Engineer: Which surface does this minibinder cover on its target, the large ribosomal subunit protein bL12c from Characeae?

The target sequence is MEEKEQVDLNQLLNAIKSLTLQEIKIFTDKLQDELGISSDNLYSSRGILTESTSHNKEVEEIDEKTEFDIILEEVPSSSRITVIKVIRSITNSGLKEAKEFIEALPKTVKEGISKEEAESVKAQLEESGAKVTLR

The starting binder is QSAIERIEKAIIELYEEVLDLVDDEDEELVEIIEPLENLYDIVLEVKKTGSKALLAIAASLLRPLQKKAKKVIKRKKRSQ

Computed backbone of the complex, before any changes:
Amino acid sequence: MEEKEQVDLNQLLNAIKSLTLQEIKIFTDKLQDELGISSDNLYSSRGILTESTSHNKEVEEIDEKTEFDIILEEVPSSSRITVIKVIRSITNSGLKEAKEFIEALPKTVKEGISKEEAESVKAQLEESGAKVTLR
Amino acid sequence: QSAIERIEKAIIELYEEVLDLVDDEDEELVEIIEPLENLYDIVLEVKKTGSKALLAIAASLLRPLQKKAKKVIKRKKRSQ
Repeated sequence: MEEKEQVDLNQLLNAIKSLTLQEIKIFTDKLQDELGISSDNLYSSRGILTESTSHNKEVEEIDEKTEFDIILEEVPSSSRITVIKVIRSITNSGLKEAKEFIEALPKTVKEGISKEEAESVKAQLEESGAKVTLR
Repeated sequence: QSAIERIEKAIIELYEEVLDLVDDEDEELVEIIEPLENLYDIVLEVKKTGSKALLAIAASLLRPLQKKAKKVIKRKKRSQ
């Protein structure tokens, strides 16, 4: 069989074809993990390695700015696919809404969110290749 | 290499075509978009690492998606 000469590819293809969309994402995330980015814990399904256990909980006394807006400024065409994926995840919007969103930039992604959430969202969007401003 | 660039272009072209037709109520088009997005992430990784194994995986995943997407796209264009 022609595909048998590509043994690793055939076995991987069959396994991947029987996987759900979420399992394909897990495979992609494992590849990203080699880059030393520990954003997802999908590598060990239940046994998660937690180096940083708990963060500071001083949020209740923050008196400066407590609500932030995330402005998506610009999406390069090479990052369009990745940014739409992130936008849908962050906003729980439909695909049509996400497409229209990135075509009408600059536009507010989220508003009135905490500093911690805003920085997390900003980091995700910047990692996808978008230009993002916190306000 | 040139193979990864052809795969990348095919993914982008298909993604844009699906986006032009997408409707929030159209589960079939949404079902095609998510795998395309994941596949594009694999392509980006291939461009960074040069992995032949990932390239082959990307190529293998692309063809079924193209076939499924083209059938859905053709049907949607006819029926609106």

Analyst: It covers a mostly helical patch where the target's Ile81, Ile84 and Leu95 lie among basic residues: Arg80, Lys85, Arg88, Lys96 and Lys99. The binder's first two helices and their connecting loop meet it with nonpolar and acidic side chains. Every structure and binding effect here is computed, not observed.

Engineer: Taking the starting binder as the incumbent, what is the predicted impact of Asp20Tyr?

Analyst: Predicted binding strength is unaffected. The binder's Asp20, in helix 1, forms a salt bridge with target Lys99. Tyrosine only grazes that lysine and the pose shifts, so the bridge seems dispensable.

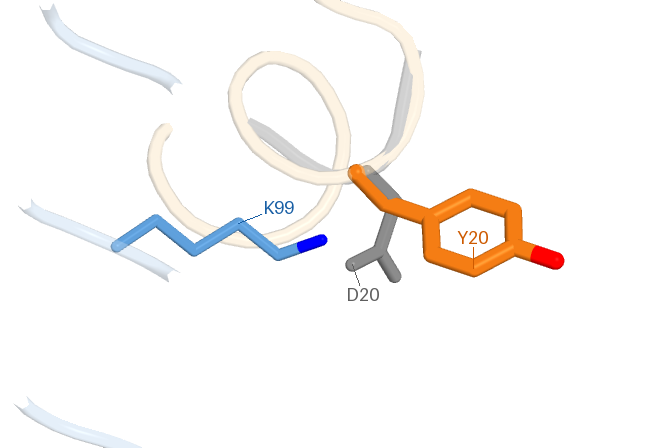
Asp20Tyr beside target Lys99, with the old binder overlaid on the new pose, the old side chain gray, the new one orange and target residues blue. The close-ups each come from a single predicted structure, whose polar contacts are dashed; the discussion ignores those that don't recur across predictions.

Engineer: Does Asp41Trp raise predicted binding?

Analyst: It doesn't; binding is flat in the model. This helix 2 position loses its salt bridge to target Lys85, and tryptophan finds no steady partner. The binder's Tyr40 gains packing against target Thr82, which may compensate.

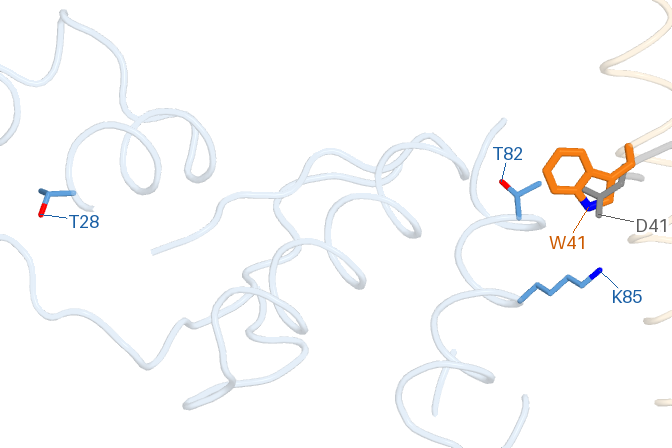
Asp41Trp with target Thr28, Thr82 and Lys85.

Engineer: Is the Tyr15Ile/Ser60Phe mutant worth pursuing?

Analyst: Not for binding, which is predicted to be unchanged. In helix 1, Tyr15 lies against target Ile81 and Ile84, while the smaller isoleucine reaches only Ile81. In helix 3, Ser60 has no steady contact, but phenylalanine meets target Leu13. The pose shifts, bringing the binder's Glu34 and Pro35 against target Lys25 and letting its Asn38 hydrogen-bond to Thr28. Gains and losses may cancel.

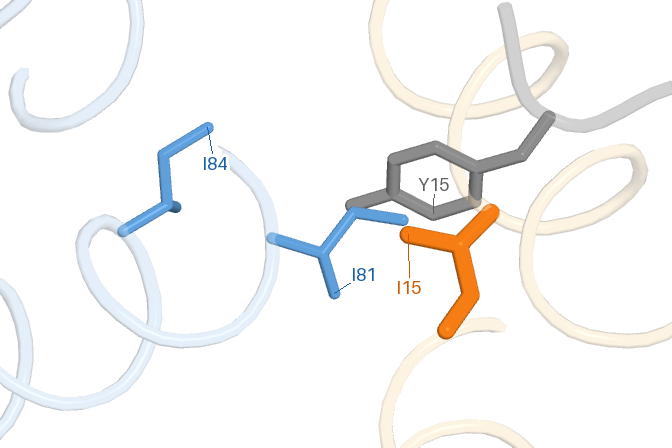
Tyr15Ile with target Ile81 and Ile84.

Engineer: Rate Leu19Met/Asp20Arg: helps, hurts, or neutral?

Analyst: It helps, by prediction, and becomes the incumbent. Met19 keeps leucine's packing against target Leu95 and Lys99 and adds a backbone hydrogen bond to Lys99, while Arg20 gives up the salt bridge. As the pose shifts, the binder's loop engages: Asp23 makes a backbone hydrogen bond to target Lys96, and Glu25 rests on Gly94 and bonds to the Leu95 backbone. That closer fit may explain the gain, but neither edit can take the credit alone.

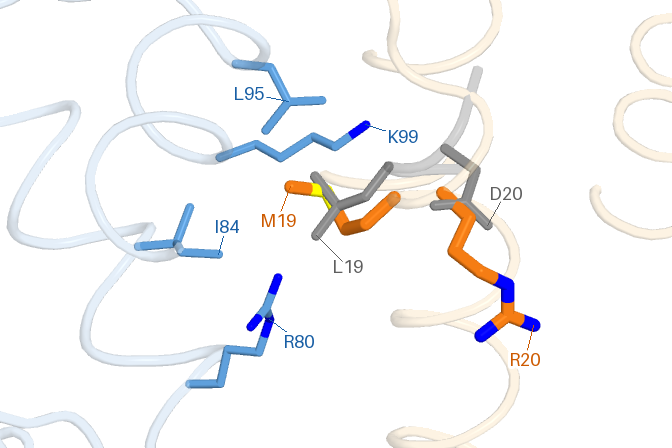
Leu19Met/Asp20Arg with target Arg80, Ile84, Leu95 and Lys99.

Engineer: How does Asp24Thr/Glu37Trp/Tyr40Met affect binding?

Analyst: Predicted binding strength falls sharply. In the incumbent, loop residue Asp24 just brushes target Lys96. On helix 2, Glu37 lies against target Lys85 and forms a salt bridge with Arg88, while Tyr40 packs against Ile81 and hydrogen-bonds to the Ser78 backbone. The mutant cannot be placed reliably, and this comparison cannot separate the edits.

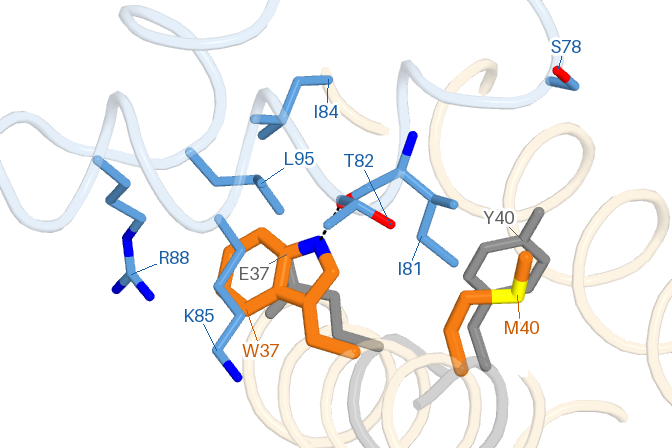
Glu37Trp/Tyr40Met with target Ser78, Ile81, Lys85 and Arg88.

Engineer: Say whether Arg20Gln/Glu37Asp/Tyr40Arg raises binding.

Analyst: It doesn't; it lowers predicted binding greatly, and again no dependable pose emerges. The binder's Arg20 has little contact to lose. However, aspartate shortens the acid reaching for target Arg88, and arginine replaces an aromatic ring with positive charge beside a basic patch. Either could be costly.

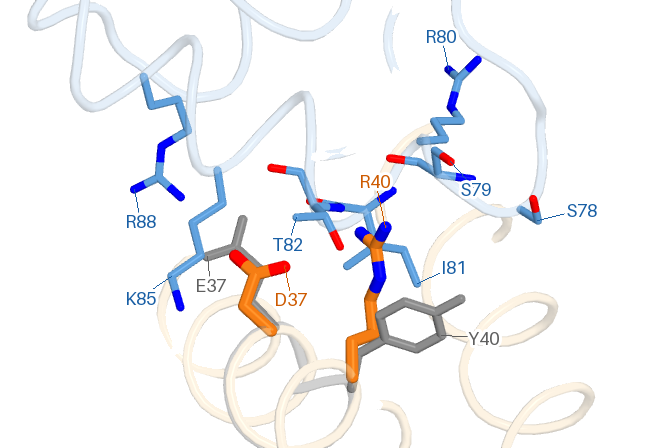
Glu37Asp/Tyr40Arg, overlaid on the earlier design's pose, with target Ser78, Ile81, Lys85 and Arg88.

Engineer: Is Val22Ile/Lys48Arg/Lys74Arg worth pursuing?

Analyst: Not for binding; the prediction is about level. In the loop, Ile22 keeps valine's packing against target Leu95 and Lys96 but loses a backbone hydrogen bond to Lys99. Binder positions 48 and 74, in helices 2 and 3, have no steady contact before or after. The pose shifts: the backbone bonds from Met19 and Asp23 go, while Asp24 replaces Glu25 against target Gly94 and bonds to the Leu95 and Lys96 backbone. It looks like an even trade.

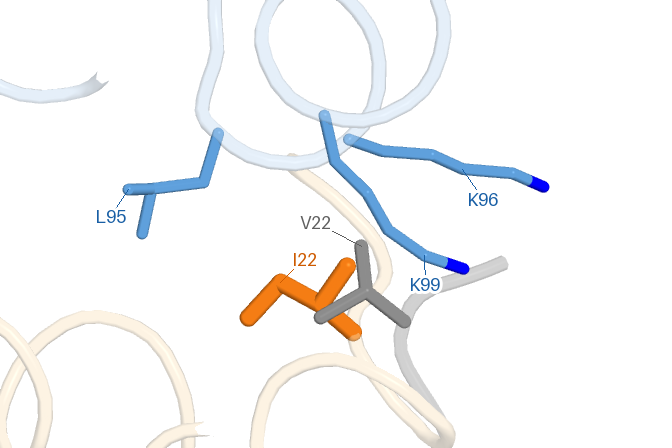
Val22Ile with target Leu95, Lys96 and Lys99.

Engineer: Does Glu31Leu help, hurt, or do neither?

Analyst: It is neutral in the model. Neither side chain at this helix 2 position steadily touches the target. The pose shifts and the binder's Glu25 loses its hold on target Gly94 and Leu95, at no evident cost.

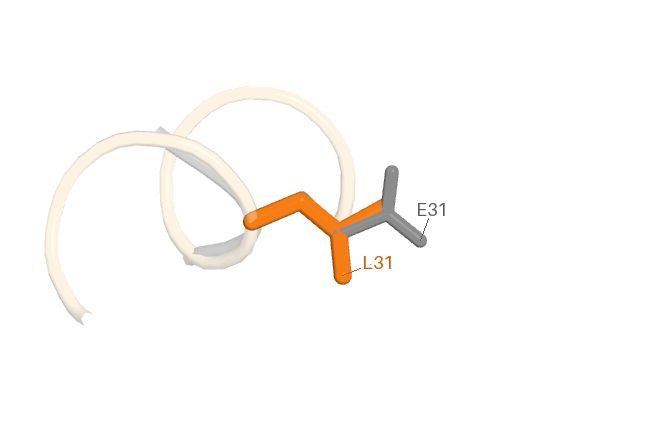
Glu31Leu, with no target residue close enough to be drawn.

Engineer: Identify the impact of Glu45His.

Analyst: Computed binding strength is unaffected. This helix 2 site has no steady target contact with either residue, so removing its charge presumably matters little.

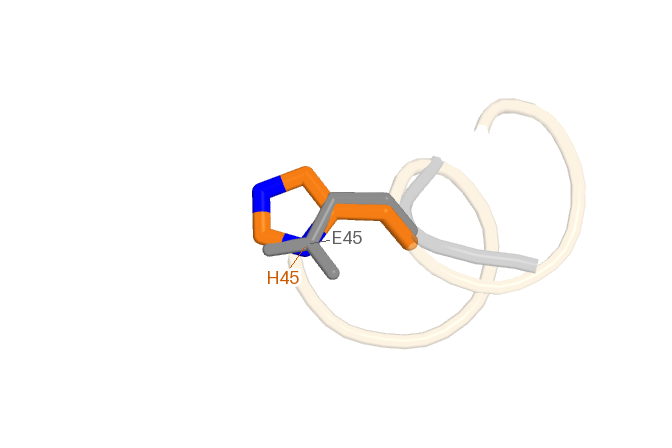
Glu45His, with the old binder overlaid on the new pose and no target residue near enough to show.

Engineer: Does Glu37Tyr raise binding?

Analyst: No, it lowers predicted binding by a wide margin and leaves no reliable pose. This edit isolates binder position 37. Tyrosine is bulky and uncharged, so it cannot reproduce glutamate's salt bridge with target Arg88.

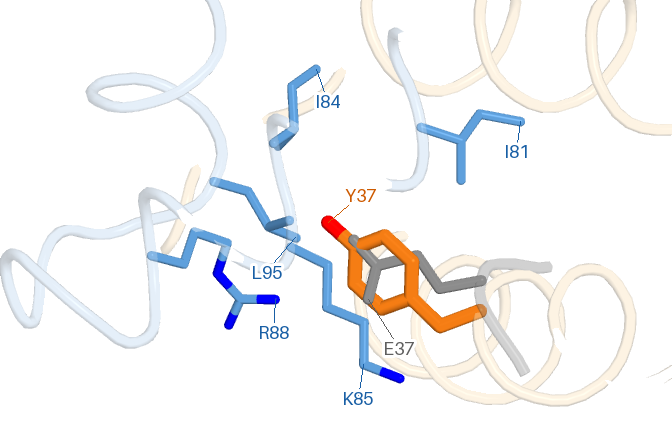
Glu37Tyr with target Ile81, Lys85, Arg88 and Leu95.

Engineer: Is Glu37Asp worth pursuing on its own?

Analyst: No, it is predicted to bind far worse, and its placement is uncertain too. Aspartate keeps the charge but is one methylene shorter. The binder probably needs glutamate's length as well as its charge to lie along target Lys85 and reach Arg88. Losing Glu37 could alone account for both earlier multiple mutants at this site, which leaves the importance of Tyr40 open.

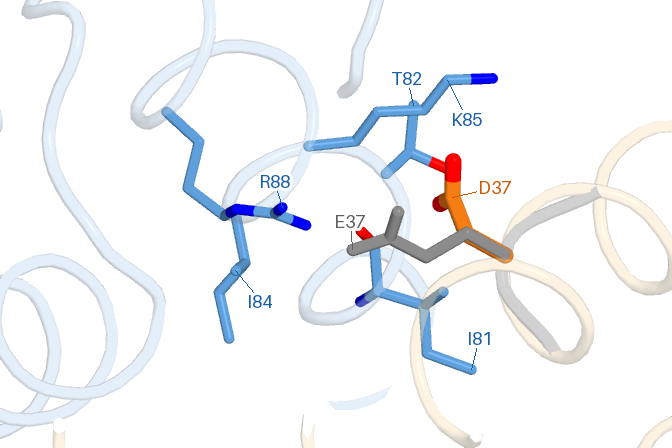
Glu37Asp, overlaid on the earlier design's pose, with target Ile81, Lys85 and Arg88.

Engineer: How do you rate Glu25Arg?

Analyst: It hurts predicted binding. The loop's glutamate touches target Gly94 and bonds to the Leu95 backbone, whereas arginine holds nothing steadily. The pose shifts, and the binder's Asp23 loses its bond to target Lys96. Since the Glu31Leu mutant sheds Glu25's contacts harmlessly, the trouble may be positive charge near Lys96.

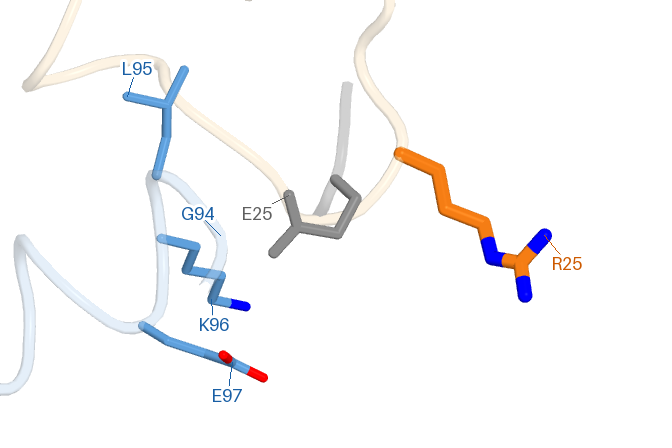
Glu25Arg with target Gly94, Leu95, Lys96 and Glu97.

Engineer: What does Pro35Val do to binding?

Analyst: Predicted binding strength increases, making this the incumbent. Proline has no steady contact, while valine packs against target Ile24 and Lys25, far along the sequence from the basic patch. Valine also restores a backbone NH, which may steady helix 2. The pose shifts, and the binder's Asp24 settles on target Gly94 and Leu95, bonding to the latter's backbone. The binder's Met19 and Asp23 lose their backbone bonds, and its Glu25 leaves Gly94.

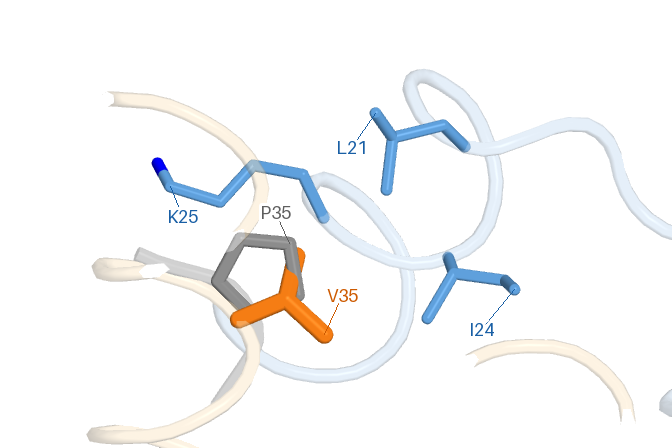
Pro35Val with target Leu21, Ile24 and Lys25, the old binder overlaid on the new pose.

Engineer: Say whether Val22Ile alone raises binding.

Analyst: It does in the prediction, and it is carried forward. Both residues pack against target Leu95 and Lys96, while the binder's Glu37 loses contact with target Ile81 and its Lys68 with Ile24. The contacts don't explain the gain. The extra carbon may fit better in this pose, since the same edit brings no gain in the earlier triple mutant.

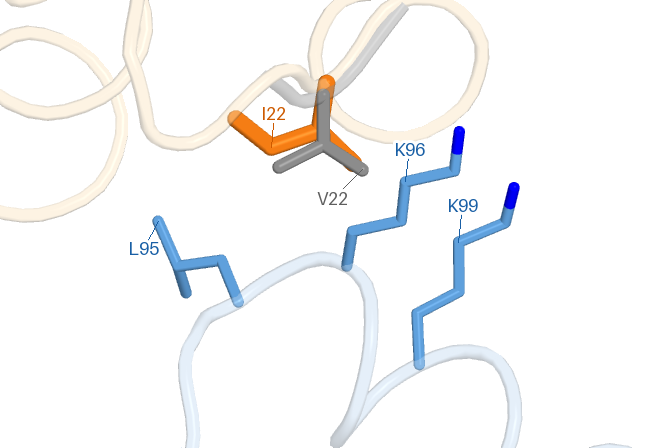
Val22Ile with target Leu95, Lys96 and Lys99.

Engineer: Is Glu16Met/Lys67Arg worth pursuing?

Analyst: Not for binding, which is expected to stay the same. Helix 1 loses Glu16's salt bridge to target Arg80, and methionine makes no lasting contact. Position 67, in helix 3, has none either way. The binder's Val35 gains target Leu21, and its Asp41 loses a hydrogen bond to Ser39. This bridge also appears expendable.

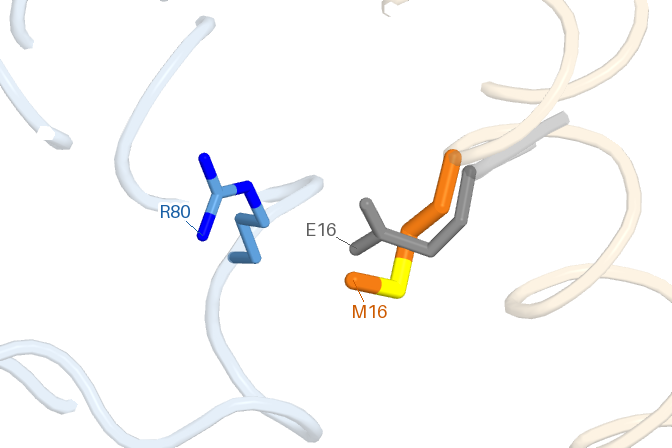
Glu16Met with target Arg80.

Engineer: Rate Glu31Leu on this incumbent.

Analyst: Neutral, as modelled. Binder position 31 now lies against target Leu21, Gln22 and Lys25, and leucine keeps the same partners as glutamate, so either carbon chain may suffice. The binder's Lys68 regains target Ile24, while its Asp41 loses the Ser39 bond.

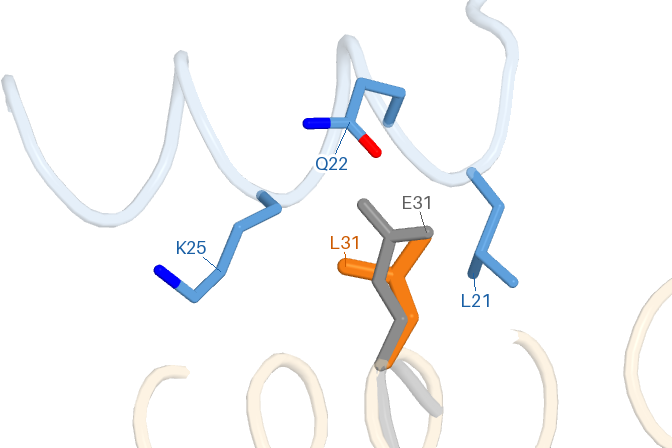
Glu31Leu with target Leu21, Gln22 and Lys25.

Engineer: What is the impact of Leu61Val?

Analyst: Predicted binding strength is unaffected. From helix 3, leucine touches target Ile16, Ile24 and Phe27, but the shorter valine reaches only Phe27, and the binder's Ile42 loses target Leu31. In possible compensation, the binder's Lys68 meets target Ile24 and its Asp41 bonds to the Ser39 backbone.

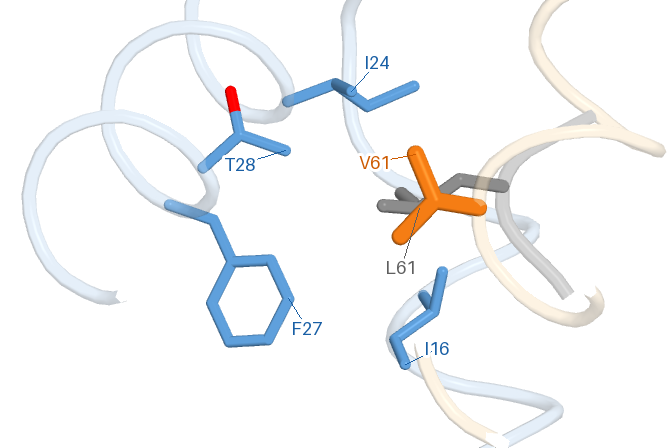
Leu61Val with target Ile16, Ile24, Phe27 and Thr28.

Engineer: Does Met19Leu raise binding?

Analyst: It doesn't; computed binding is flat. Restoring leucine keeps the contact with target Lys99 but drops that with Leu95. Methionine therefore seems inessential in this design, though it stays in the incumbent.

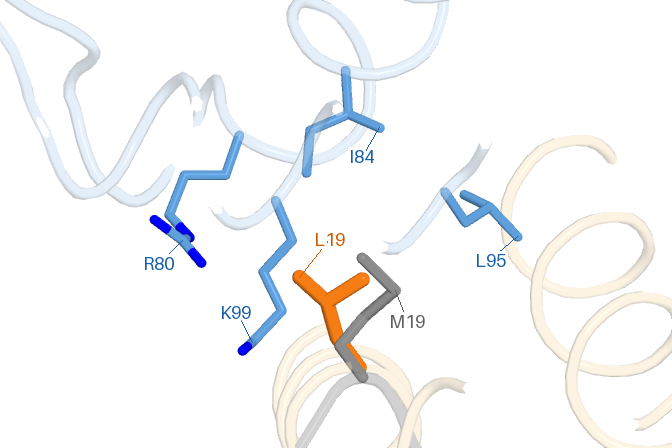
Met19Leu with target Arg80, Ile84, Leu95 and Lys99.

Engineer: Is Glu31Leu/Lys52Ala/Pro64Asn worth pursuing?

Analyst: Yes, it is predicted to bind better and becomes the incumbent. The binder's Leu31 keeps glutamate's partners, and position 52, in helix 3, still has no steady contact. Further along that helix, Pro64 only rests against target Lys17, whereas asparagine hydrogen-bonds to the backbone of Ile16, Lys17 and Leu19 and packs against Ile24.

Nearby, the binder's Leu54 takes over target Leu31 from Ile57, which gains target Leu12. The binder's Leu61 loses target Ile24, and its Asp41 loses the Ser39 bond. Asparagine's amide, able to donate hydrogen bonds where proline cannot, is the likeliest source of the gain. Glu31Leu is neutral alone, but neither of the other edits is isolated.

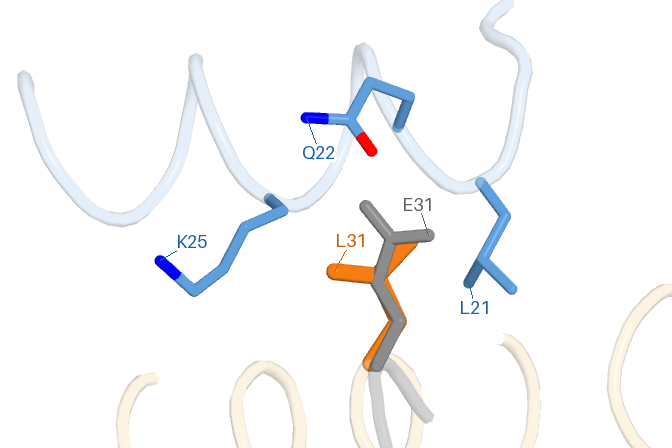
Glu31Leu with target Leu21, Gln22 and Lys25.

Engineer: Which design is best overall?

Analyst: That last mutant, which has a confidently modelled interface and is predicted to bind far better than the start. It carries Leu19Met/Asp20Arg/Val22Ile/Glu31Leu/Pro35Val/Lys52Ala/Pro64Asn.

Its sequence is QSAIERIEKAIIELYEEVMRLIDDEDEELVLIIEVLENLYDIVLEVKKTGSAALLAIAASLLRNLQKKAKKVIKRKKRSQ

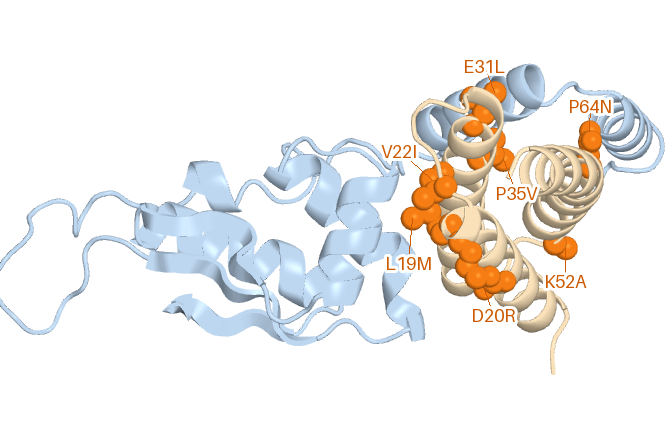
The whole final complex, with the target pale blue, the binder pale orange and side chains that differ from the start as orange spheres.

Engineer: What does this target want from a binder?

Analyst: The predictions favor a grip on two regions. On the basic patch, they call for glutamate at binder position 37, reaching target Arg88. Around it, the binder's Tyr15 and Tyr40 cover target Ile81, and nonpolar Met19, Ile22, Val30 and Ile33 surround Leu95. An acidic loop lies along the target backbone from Gly94 to Lys96. The salt bridges from binder positions 16, 20 and 41 appear individually dispensable.

On the target's N-terminal helices, the predictions favor nonpolar packing from Val35, supported by the binder's Leu54, Ile57 and Leu61, and probably an asparagine at 64 to bond with the target backbone. They argue against shortening Glu37 or making it aromatic, against arginine at binder position 25, and against keeping proline at 35.